The starting design was a nanobody (VHH) modelled against a catechol-2,3-dioxygenase from Pseudomonadota.

Target: MTPAIGHVALTVRDLPAMTAFYRDTLGLAPLGGDGETARLGAGGRTLLELRGDTAARPRDPRQAGLFHTAFLLPDRADLARWLRHAAENCVRLTGASDHGVSEAIYLDDPEGNGIEIYWDRPASEWQRDDDRIEMFTRRLDLDDLLSLADAPWQGAPEGSSVGHVHLQVGDLDRADGFFAGELALTRTFDGQGGAWYGWNGYHHHLAGNTWNSRGAGPRDPQMAGLAEVVIGDPRRAGQAITDPWGTRFRFV

Starting nanobody: DVQLQESGGGSVQAGGSLTLSCTASGLFFGSSVMGWYRQAPGKERELIATIDIMSPPKYKDSVQGRFIITRDNTGDNTKSTVTLQMNRLKPEDTAVYYCNTEDLFRNRDTWGQGTRVTVSS

Predicted starting complex, target first:
């Protein structure tokens, strides 16, 4: 099996409200939990774990940690149906872009954690140069996308996944040492204050930036937000490692 | 709403340097393009430099190699500061310089009030 993101765990201050948001706004199905945790996903697969902690400090957008969790939908029409759903429910979106390899829509959850929802163009269409994969930021044609919304949104379909996780870090060179070294990722793209990394020719499973976090040290361990990135990699199952800023990666 | 705060500018002799700064609040940089335009007396406003999260900075040919656009942030996703370092200035660089943001999602531009730069021979 090739390595891929399995799911993300978040520490949240308001577990009921956050569970409702990811269920109702994102369309992730409840998969179980207890009074302190909730698991959500698609097709029986966990994509997100929420860990309640009413004593956690509010997220500080300047510290290292989560920039966004990116949920990958199977088809362009799925993204179109979600976009219509968001519009009909007055969901506040923060942005949308065509990145070449993908079309993406951005929003924040109620506690300020960033979310991307996207679909991938076929990998045969990506422009490649050795390990590099062309990506850019261009206007997303929302009218064209919406023309594909031929049915109501009924939740994230089977085949939905966490396609990638974007982190904010204190220093890109140190992040590269960890991502390429300890996670064995390949750098696929360099942007302005950011770097993108993938396994096995995917455009990126992980990205890091310093846009709001340049010079940040280890993050506050009592802060709400990203608790853990769980990577599907059976060859490393049972291992856990921590990046220079305290972000935990666990292999299953 | 996007709010822009421009600073920098002034008068300098040919060969000198100036730095312009523009801070945008209320902007999601992830789907935005920021840049600098200038307008000399009697001429049309022209694009001189742009920056976004992925593409290399782009420059008008006449300033390539002399002007450097950079982005630096010390806040959340709602603020972005862009700096234009202008080196080896020439009299033809005399203009009012405008910070611009293009919101690719909302299909909207926001303009600064303009910062005067005068380069004397």
């Amino acid at each position: 099996m090739t390595p891929a993101i399995g799911h993300v765990a978040l520490t949240v201050r308001d577990l009921p409200a956050m569970t409702a948001f990811y269920r109702d706004t994102l369309g992730l199905a409840p998969l179980g939990g207890d009074g302190e945790t909730a698991r959500l996903g698609a097709g029986g697969r966990t994509l997100l774990e929420l860990r309640g902690d009413t004593a956690a400090r509010p997220r500080d957008p300047r510290q290292a940690g989560l920039f966004h969790t990116a949920f990958l939908l199977p088809d362009r029409a799925d993204l179109a149906r979600w976009l219509r759903h968001a519009a009909e429910n007055c969901v506040r979106l923060t942005g949308a872009s065509d990145h070449g390899v993908s079309e993406a829509i951005y929003l924040d959850d109620p506690e300020g954690n960033g979310i991307e929802i996207y679909w991938d163009r076929p990998a045969s269409e990506w422009q490649r140069d050795d390990d590099r994969i062309e990506m850019f930021t261009r206007r997303l044609d929302l009218d064209d996308l919406l023309s594909l919304a031929d049915a109501p949104w009924q939740g994230a379909p089977e085949g939905s996944s966490v396609g990638h996780v974007h982190l904010q870090v204190g220093d890109l060179d140190r992040a590269d040492g960890f991502f390429a070294g300890e996670l064995a990722l390949t750098r696929t793209f360099d942007g302005q204050g950011g770097a993108w990394y993938g396994w096995n020719g995917y455009h990126h499973h992980l990205a890091g930036n310093t846009w709001n976090s340049r010079g940040a040290g280890p993050r506050d361990p009592q802060m709400a937000g990203l608790a853990e990135v769980v990577i599907g990699d059976p060859r490393r199952a049972g291992q856990a490692i921590t990046d220079p800023w305290g972000t935990r990666f666990r292999f299953v | 709403d996007v709010q822009l705060q421009e600073s920098g500018g002034g008068s300098v002799q040919a060969g000198g340097s100036l730095t312009l700064s523009c801070t945008a609040s209320g902007l999601f940089f992830g789907s935005s393009v920021m840049g600098w335009y200038r307008q000399a007396p009697g001429k049309e406003r022209e694009l001189i430099a742009t920056i976004d999260i992925m593409s290399p900075p782009k420059y008008k040919d006449s300033v390539q190699g002399r002007f450097i656009i950079t982005r630096d942030n010390t806040g959340d996703n709602t603020k972005s500061t862009v700096t234009l370092q202008m080196n080896r200035l020439k009299p033809e660089d005399t203009a009012v310089y405008y910070c611009n943001t293009e919101d690719l999602f909302r299909n909207r531009d926001t303009w600064g009030q303009g910062t005067r730069v005068t380069v004397s021979s």

Numbering is sequential along each chain, not an antibody scheme. All structures and binding outcomes here were estimated computationally, and none was measured.

In CDR1, F28 lay against target T94, G95 and Y106. In CDR2, I53 and S55 hydrogen-bonded to target Q192, while M54 sat among target H99, M135, F136, F189 and W196. In CDR3, L104 lay along target T137 to R139, E102 formed a salt bridge with that arginine, and F105 covered target L93, G95, A96 and L142. The framework added a salt bridge from D72 to target R214. Each variant was made from the incumbent, the best design so far, and compared with it.

## Variant 1: F105W

The predicted effect of F105W was that binding got neither stronger nor weaker. The CDR3 tryptophan covered the same target residues as phenylalanine had: L93, G95, A96 and L142. This mostly nonpolar patch apparently accepted either ring, and the starting design stayed the incumbent.

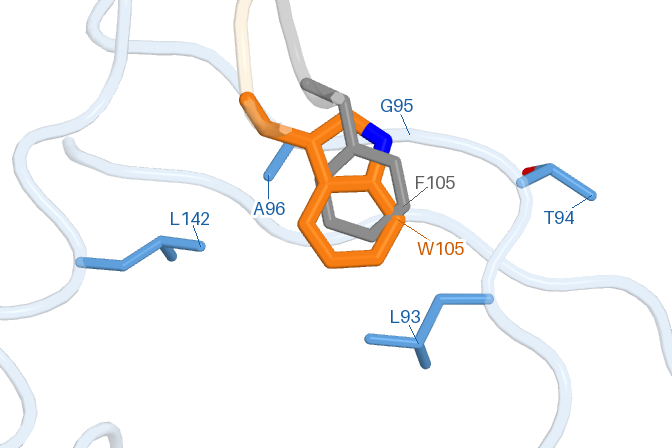
F105W beside target L93, G95, A96 and L142, with the old side chain gray, the new one orange and target residues blue. Only one of the repeated predictions is pictured each time, with dashes for its possible hydrogen bonds; only those that persist from model to model count as bonds in the text.

## Variant 2: S31T

For S31T, predicted binding was weaker than the incumbent's. This CDR1 serine had only grazed target G95, A96, S97 and T137, whereas threonine pressed against G95, A96 and Y106. The closer contact did not help, perhaps because a branched side chain crowded the target strand.

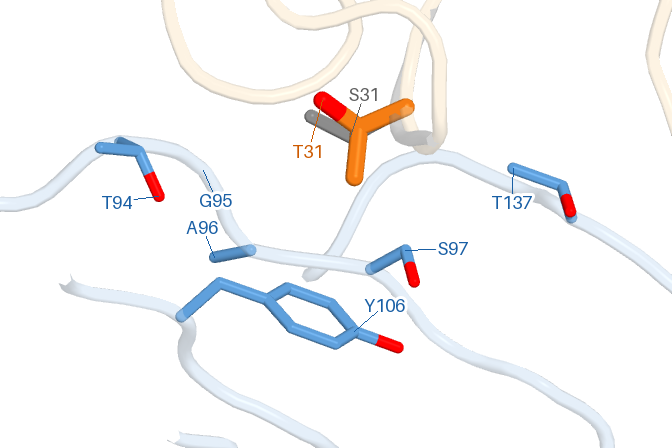
S31T with target G95, A96, S97 and Y106.

## Variant 3: G30M

G30M outperformed the incumbent in predicted binding. Glycine had left this CDR1 position only faintly in contact with target S97 and T137. Methionine reached target F67, Y106 and W211, and binder F29 also met F67. A flexible, hydrophobic side chain plausibly filled space between those aromatic rings. G30M was carried forward.

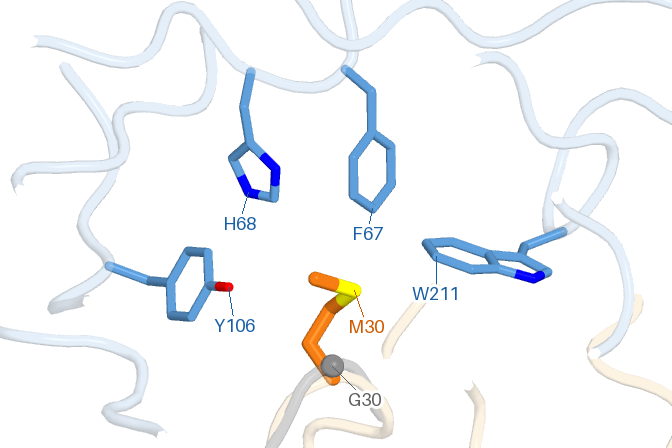
G30M among target F67, H68, Y106 and W211.

## Variant 4: S55N

S55N was predicted to be a neutral change. In CDR2, serine had been at the fringe of target F136 and Q192; asparagine leaned on F136 and hydrogen-bonded to the T137 backbone. Elsewhere, binder R106 gained a bond to the target L93 backbone, but binder S31 lost its bonds to target A96 and S97. Gains and losses may have cancelled, and the incumbent stayed.

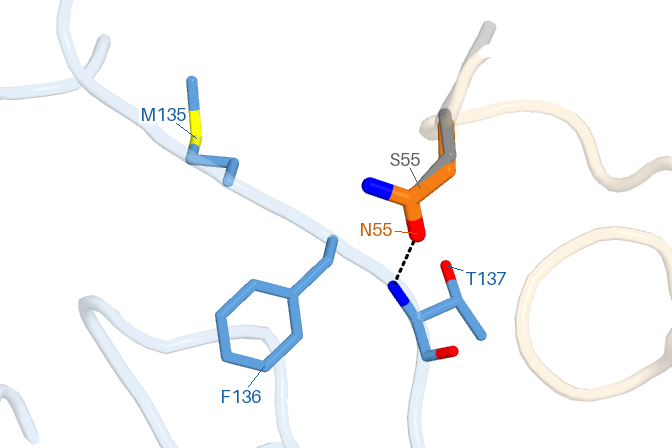
S55N next to target M135, F136 and T137.

## Variant 5: L104S

L104S was expected to weaken binding. The CDR3 leucine had rested along target T137, R138 and R139, which serine met only lightly, if at all. Arginine has a nonpolar stretch below its charged tip, and serine was presumably too short and polar to cover it. Some CDR1 contacts disappeared as well.

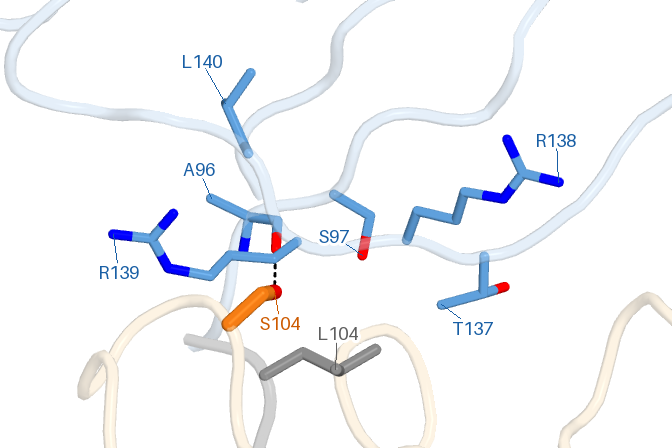
L104S with target T137, R138, R139 and L140.

## Variant 6: M30N

With M30N, modelled binding was far weaker than the incumbent's. Asparagine kept target Y106 and made a backbone hydrogen bond to S97, but gave up F67 and W211. Binder F28 and F29 also lost contacts. A shorter, polar side chain seemed a poor match for the aromatic cluster.

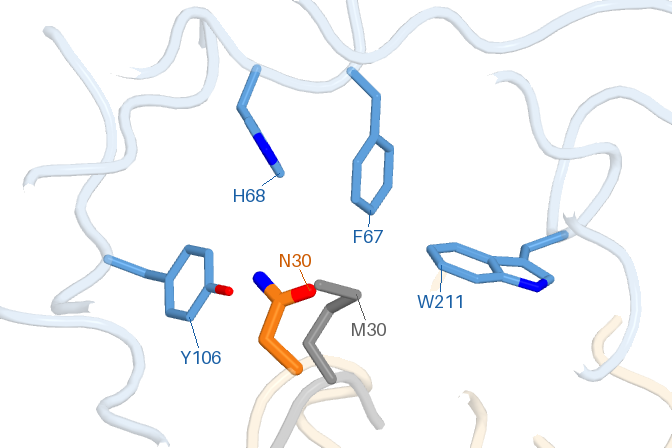
M30N with target F67, H68, Y106 and W211.

## Variant 7: P56F

P56F fell far short of the incumbent in predicted binding. The CDR2 proline had only brushed target Q192, and the phenylalanine variant could not be placed reliably on the target, so there were no new contacts to interpret. Proline restricts the backbone and may have been holding the loop in shape.

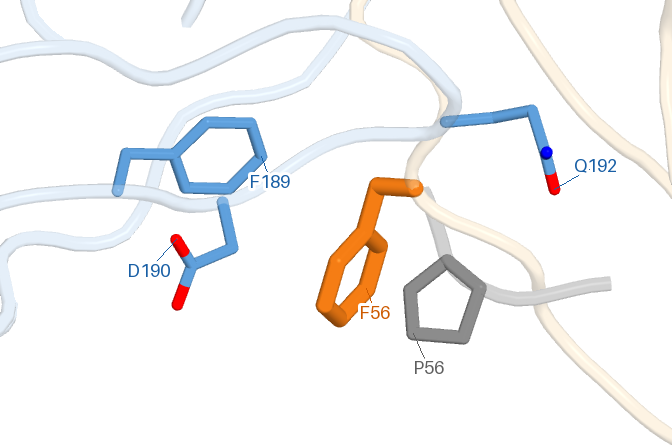
P56F near target F189, D190 and Q192.

## Variant 8: D52W

D52W was modelled as a much worse binder. The CDR2 aspartate had made only glancing contact with target T137 and Q192, while tryptophan lay against F136 and T137. Those added contacts do not explain the drop, though so large a ring may have strained the loop.

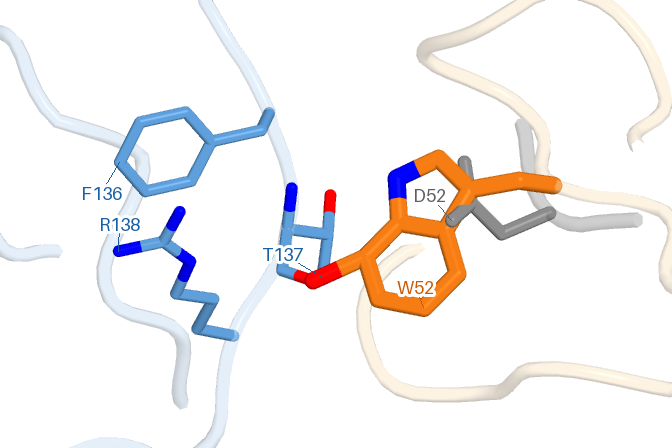
D52W beside target F136, T137 and R138.

## Variant 9: I53N

The predicted effect of I53N was stronger binding. Asparagine preserved this CDR2 position's backbone-to-backbone hydrogen bond with target Q192 and its contact with W211, and added a hydrogen bond to T137. Binder N73 also gained a backbone bond to target W211, though CDR1 shed some contacts. An amide likely suited the nearby threonine better than isoleucine, whose side chain cannot hydrogen-bond. G30M/I53N became the incumbent.

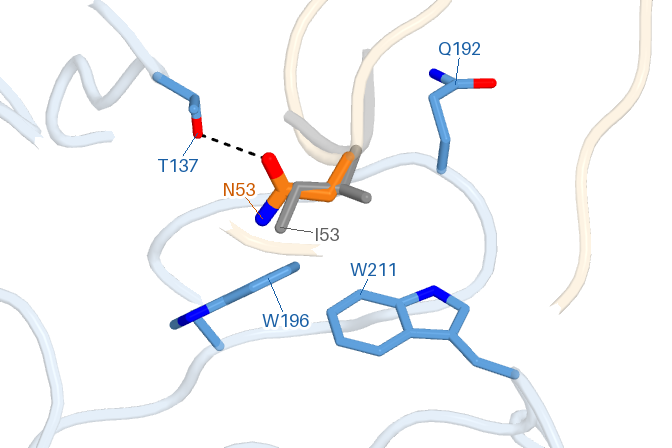
I53N with target T137, Q192, W196 and W211.

## Variant 10: S31T

On the G30M/I53N background, S31T gave weaker computed binding than the incumbent. Serine now sat against target G95 and A96, and threonine added Y106. However, binder M30 lost the incumbent's contact with target H68 and its backbone bond to S97, suggesting that the extra methyl group unsettled its neighbour.

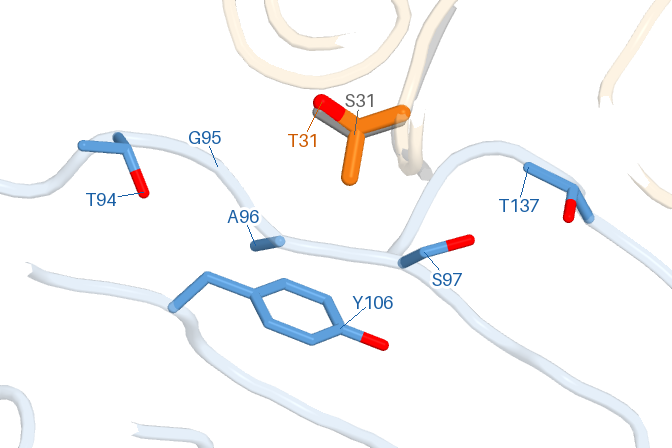
S31T with target G95, A96, S97 and Y106.

## Variant 11: S31N

S31N underperformed the incumbent in predicted binding. Asparagine kept serine's contact with target G95 and hydrogen-bonded to S97 and the backbones of T94 and A96. Yet binder M30 again lost target H68 and S97, and binder N73 lost its backbone bond to target W211. The new bonds apparently did not make up for that.

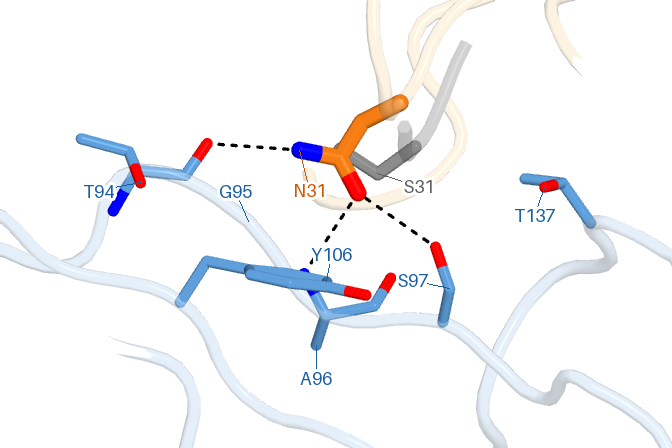
S31N with target T94, G95, A96 and S97.

## Variant 12: S31D

S31D was expected to be a worse binder. Aspartate retained target G95 and A96 and added hydrogen bonds to S97 and the A96 backbone, but binder M30 suffered the same losses. Since neutral replacements had done this too, size seemed a likelier cause than charge.

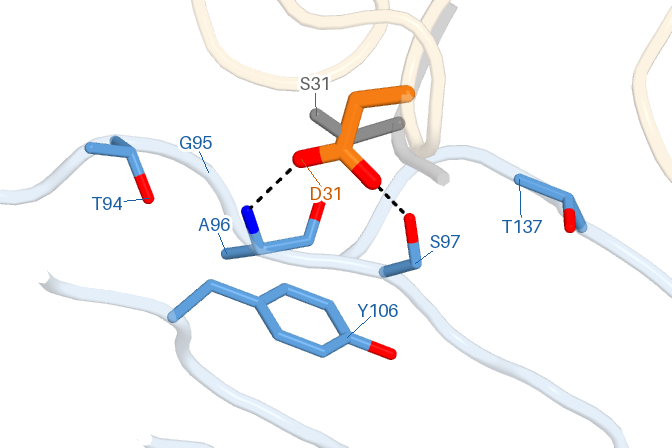
S31D with target G95, A96, S97 and Y106.

## Variant 13: M30T

The predicted effect of M30T was much weaker binding. Threonine still touched target F67 and W211, but lost H68, Y106 and the backbone bond to S97. Binder S31 also came away from target G95 and A96. Like asparagine, threonine probably lacked the nonpolar reach to span the cluster.

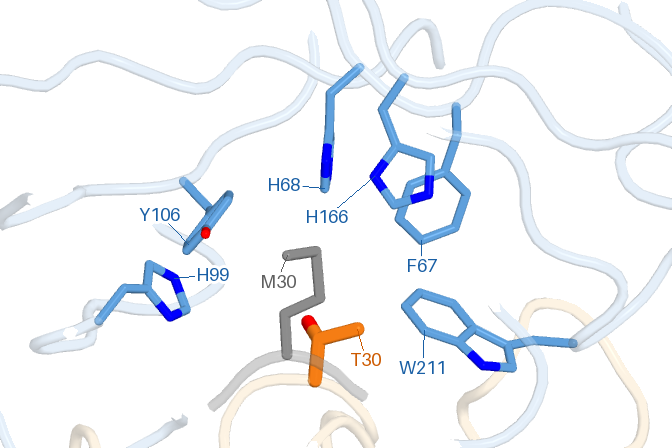
M30T with target F67, H68, Y106 and W211.

## Variant 14: S31M

For S31M, binding was predicted to be far weaker than the incumbent's. Methionine left serine's place at target G95 and A96 for Y106 and W211, both partners of binder M30. Binder F28 lost target T94 and Y106, and M30 lost H68. The long side chain may have competed with its neighbours for space.

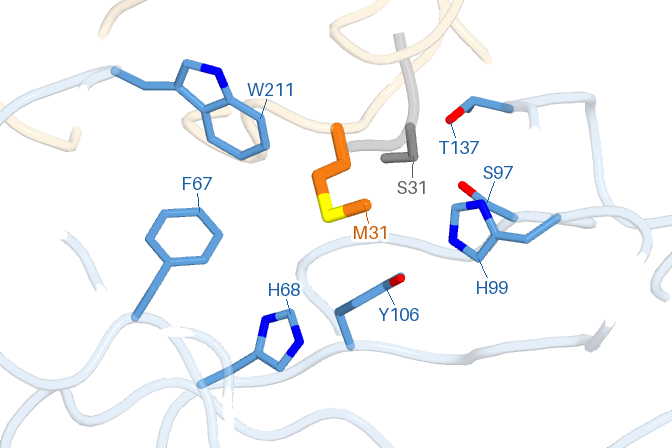
S31M with target S97, Y106 and W211.

## Variant 15: P56L

P56L trailed the incumbent in modelled binding. Leucine met target D190 and G191, where proline had merely skimmed Q192. Binder S31 and M54 gained hydrogen bonds, but binder F28 lost target Y106, and M30 lost H68 and W211. Changes as distant as CDR1 fit the idea that proline helped set how the nanobody sat.

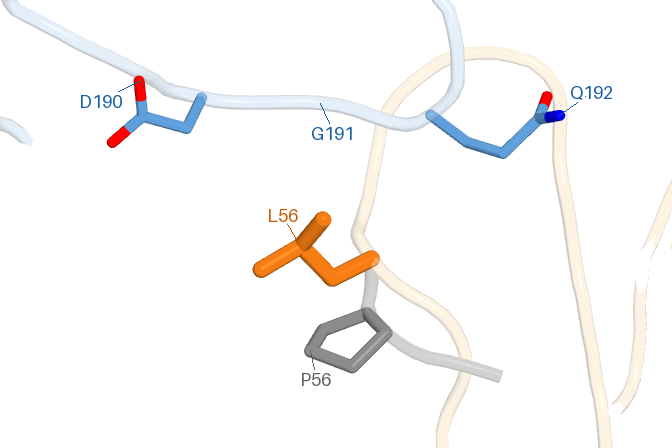
P56L beside target D190, G191 and Q192.

## Variant 16: L104P

L104P was computed to be a much worse binder. Proline abandoned leucine's contacts with target T137, R138 and R139 and only grazed A96 and L142. Binder E102 gained a salt bridge to target R139, while binder D72 lost its own to target R214. Like serine, proline likely lacked the reach, and it may also have bent CDR3.

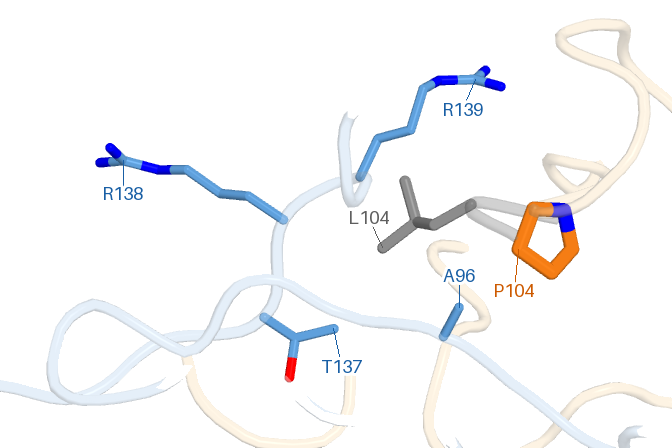
L104P with target A96, T137, R138 and R139.

## Variant 17: P57I

P57I was predicted to strengthen binding. Both the old and new CDR2 side chains lay against target Q192, and binder I51 now joined them there. Isoleucine may have cradled the glutamine better or given the loop useful freedom, though the contacts changed too little to say. The mutation was kept.

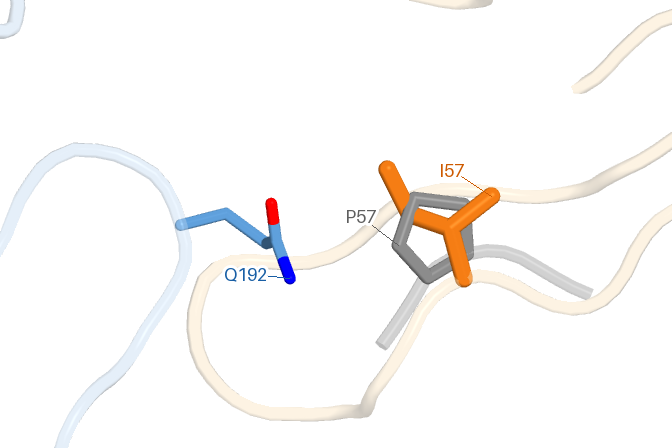
P57I against target Q192.

## The resulting design

The best design overall was G30M/I53N/P57I. Its predicted binding was far stronger than the starting design's, and its interface was modelled with confidence.

Final nanobody: DVQLQESGGGSVQAGGSLTLSCTASGLFFMSSVMGWYRQAPGKERELIATIDNMSPIKYKDSVQGRFIITRDNTGDNTKSTVTLQMNRLKPEDTAVYYCNTEDLFRNRDTWGQGTRVTVSS

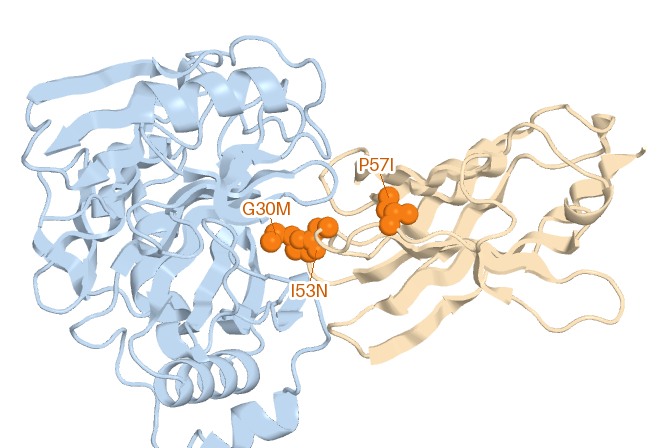
The whole final complex, with the target pale blue, the binder pale orange and the side chains that differ from the start as orange spheres.

## What the predictions favor

In CDR1, the predictions favor a long, flexible, hydrophobic residue at binder position 30, with methionine reaching target F67, H68, Y106 and W211. Position 31 is best left as serine, since every larger replacement tried was predicted to bind less well, even those adding hydrogen bonds.

In CDR2, they favor asparagine at 53 to pair with target T137, proline at 56, and isoleucine at 57 against target Q192. Position 55 accepted serine or asparagine. In CDR3, they favor leucine's nonpolar reach at 104 along target T137 to R139, while either phenylalanine or tryptophan served at 105.

Binder F28, M54 in its largely aromatic pocket, and framework D72, N73 and N77 also carried the final interface, but no variant tested their importance.

The predictions argue against short polar residues at 30, enlarging 31, tryptophan at 52, bulky hydrophobic replacements for P56, and serine or proline at 104. Extra contacts alone were a poor guide: this target favored side chains that fitted while leaving the main anchors in place.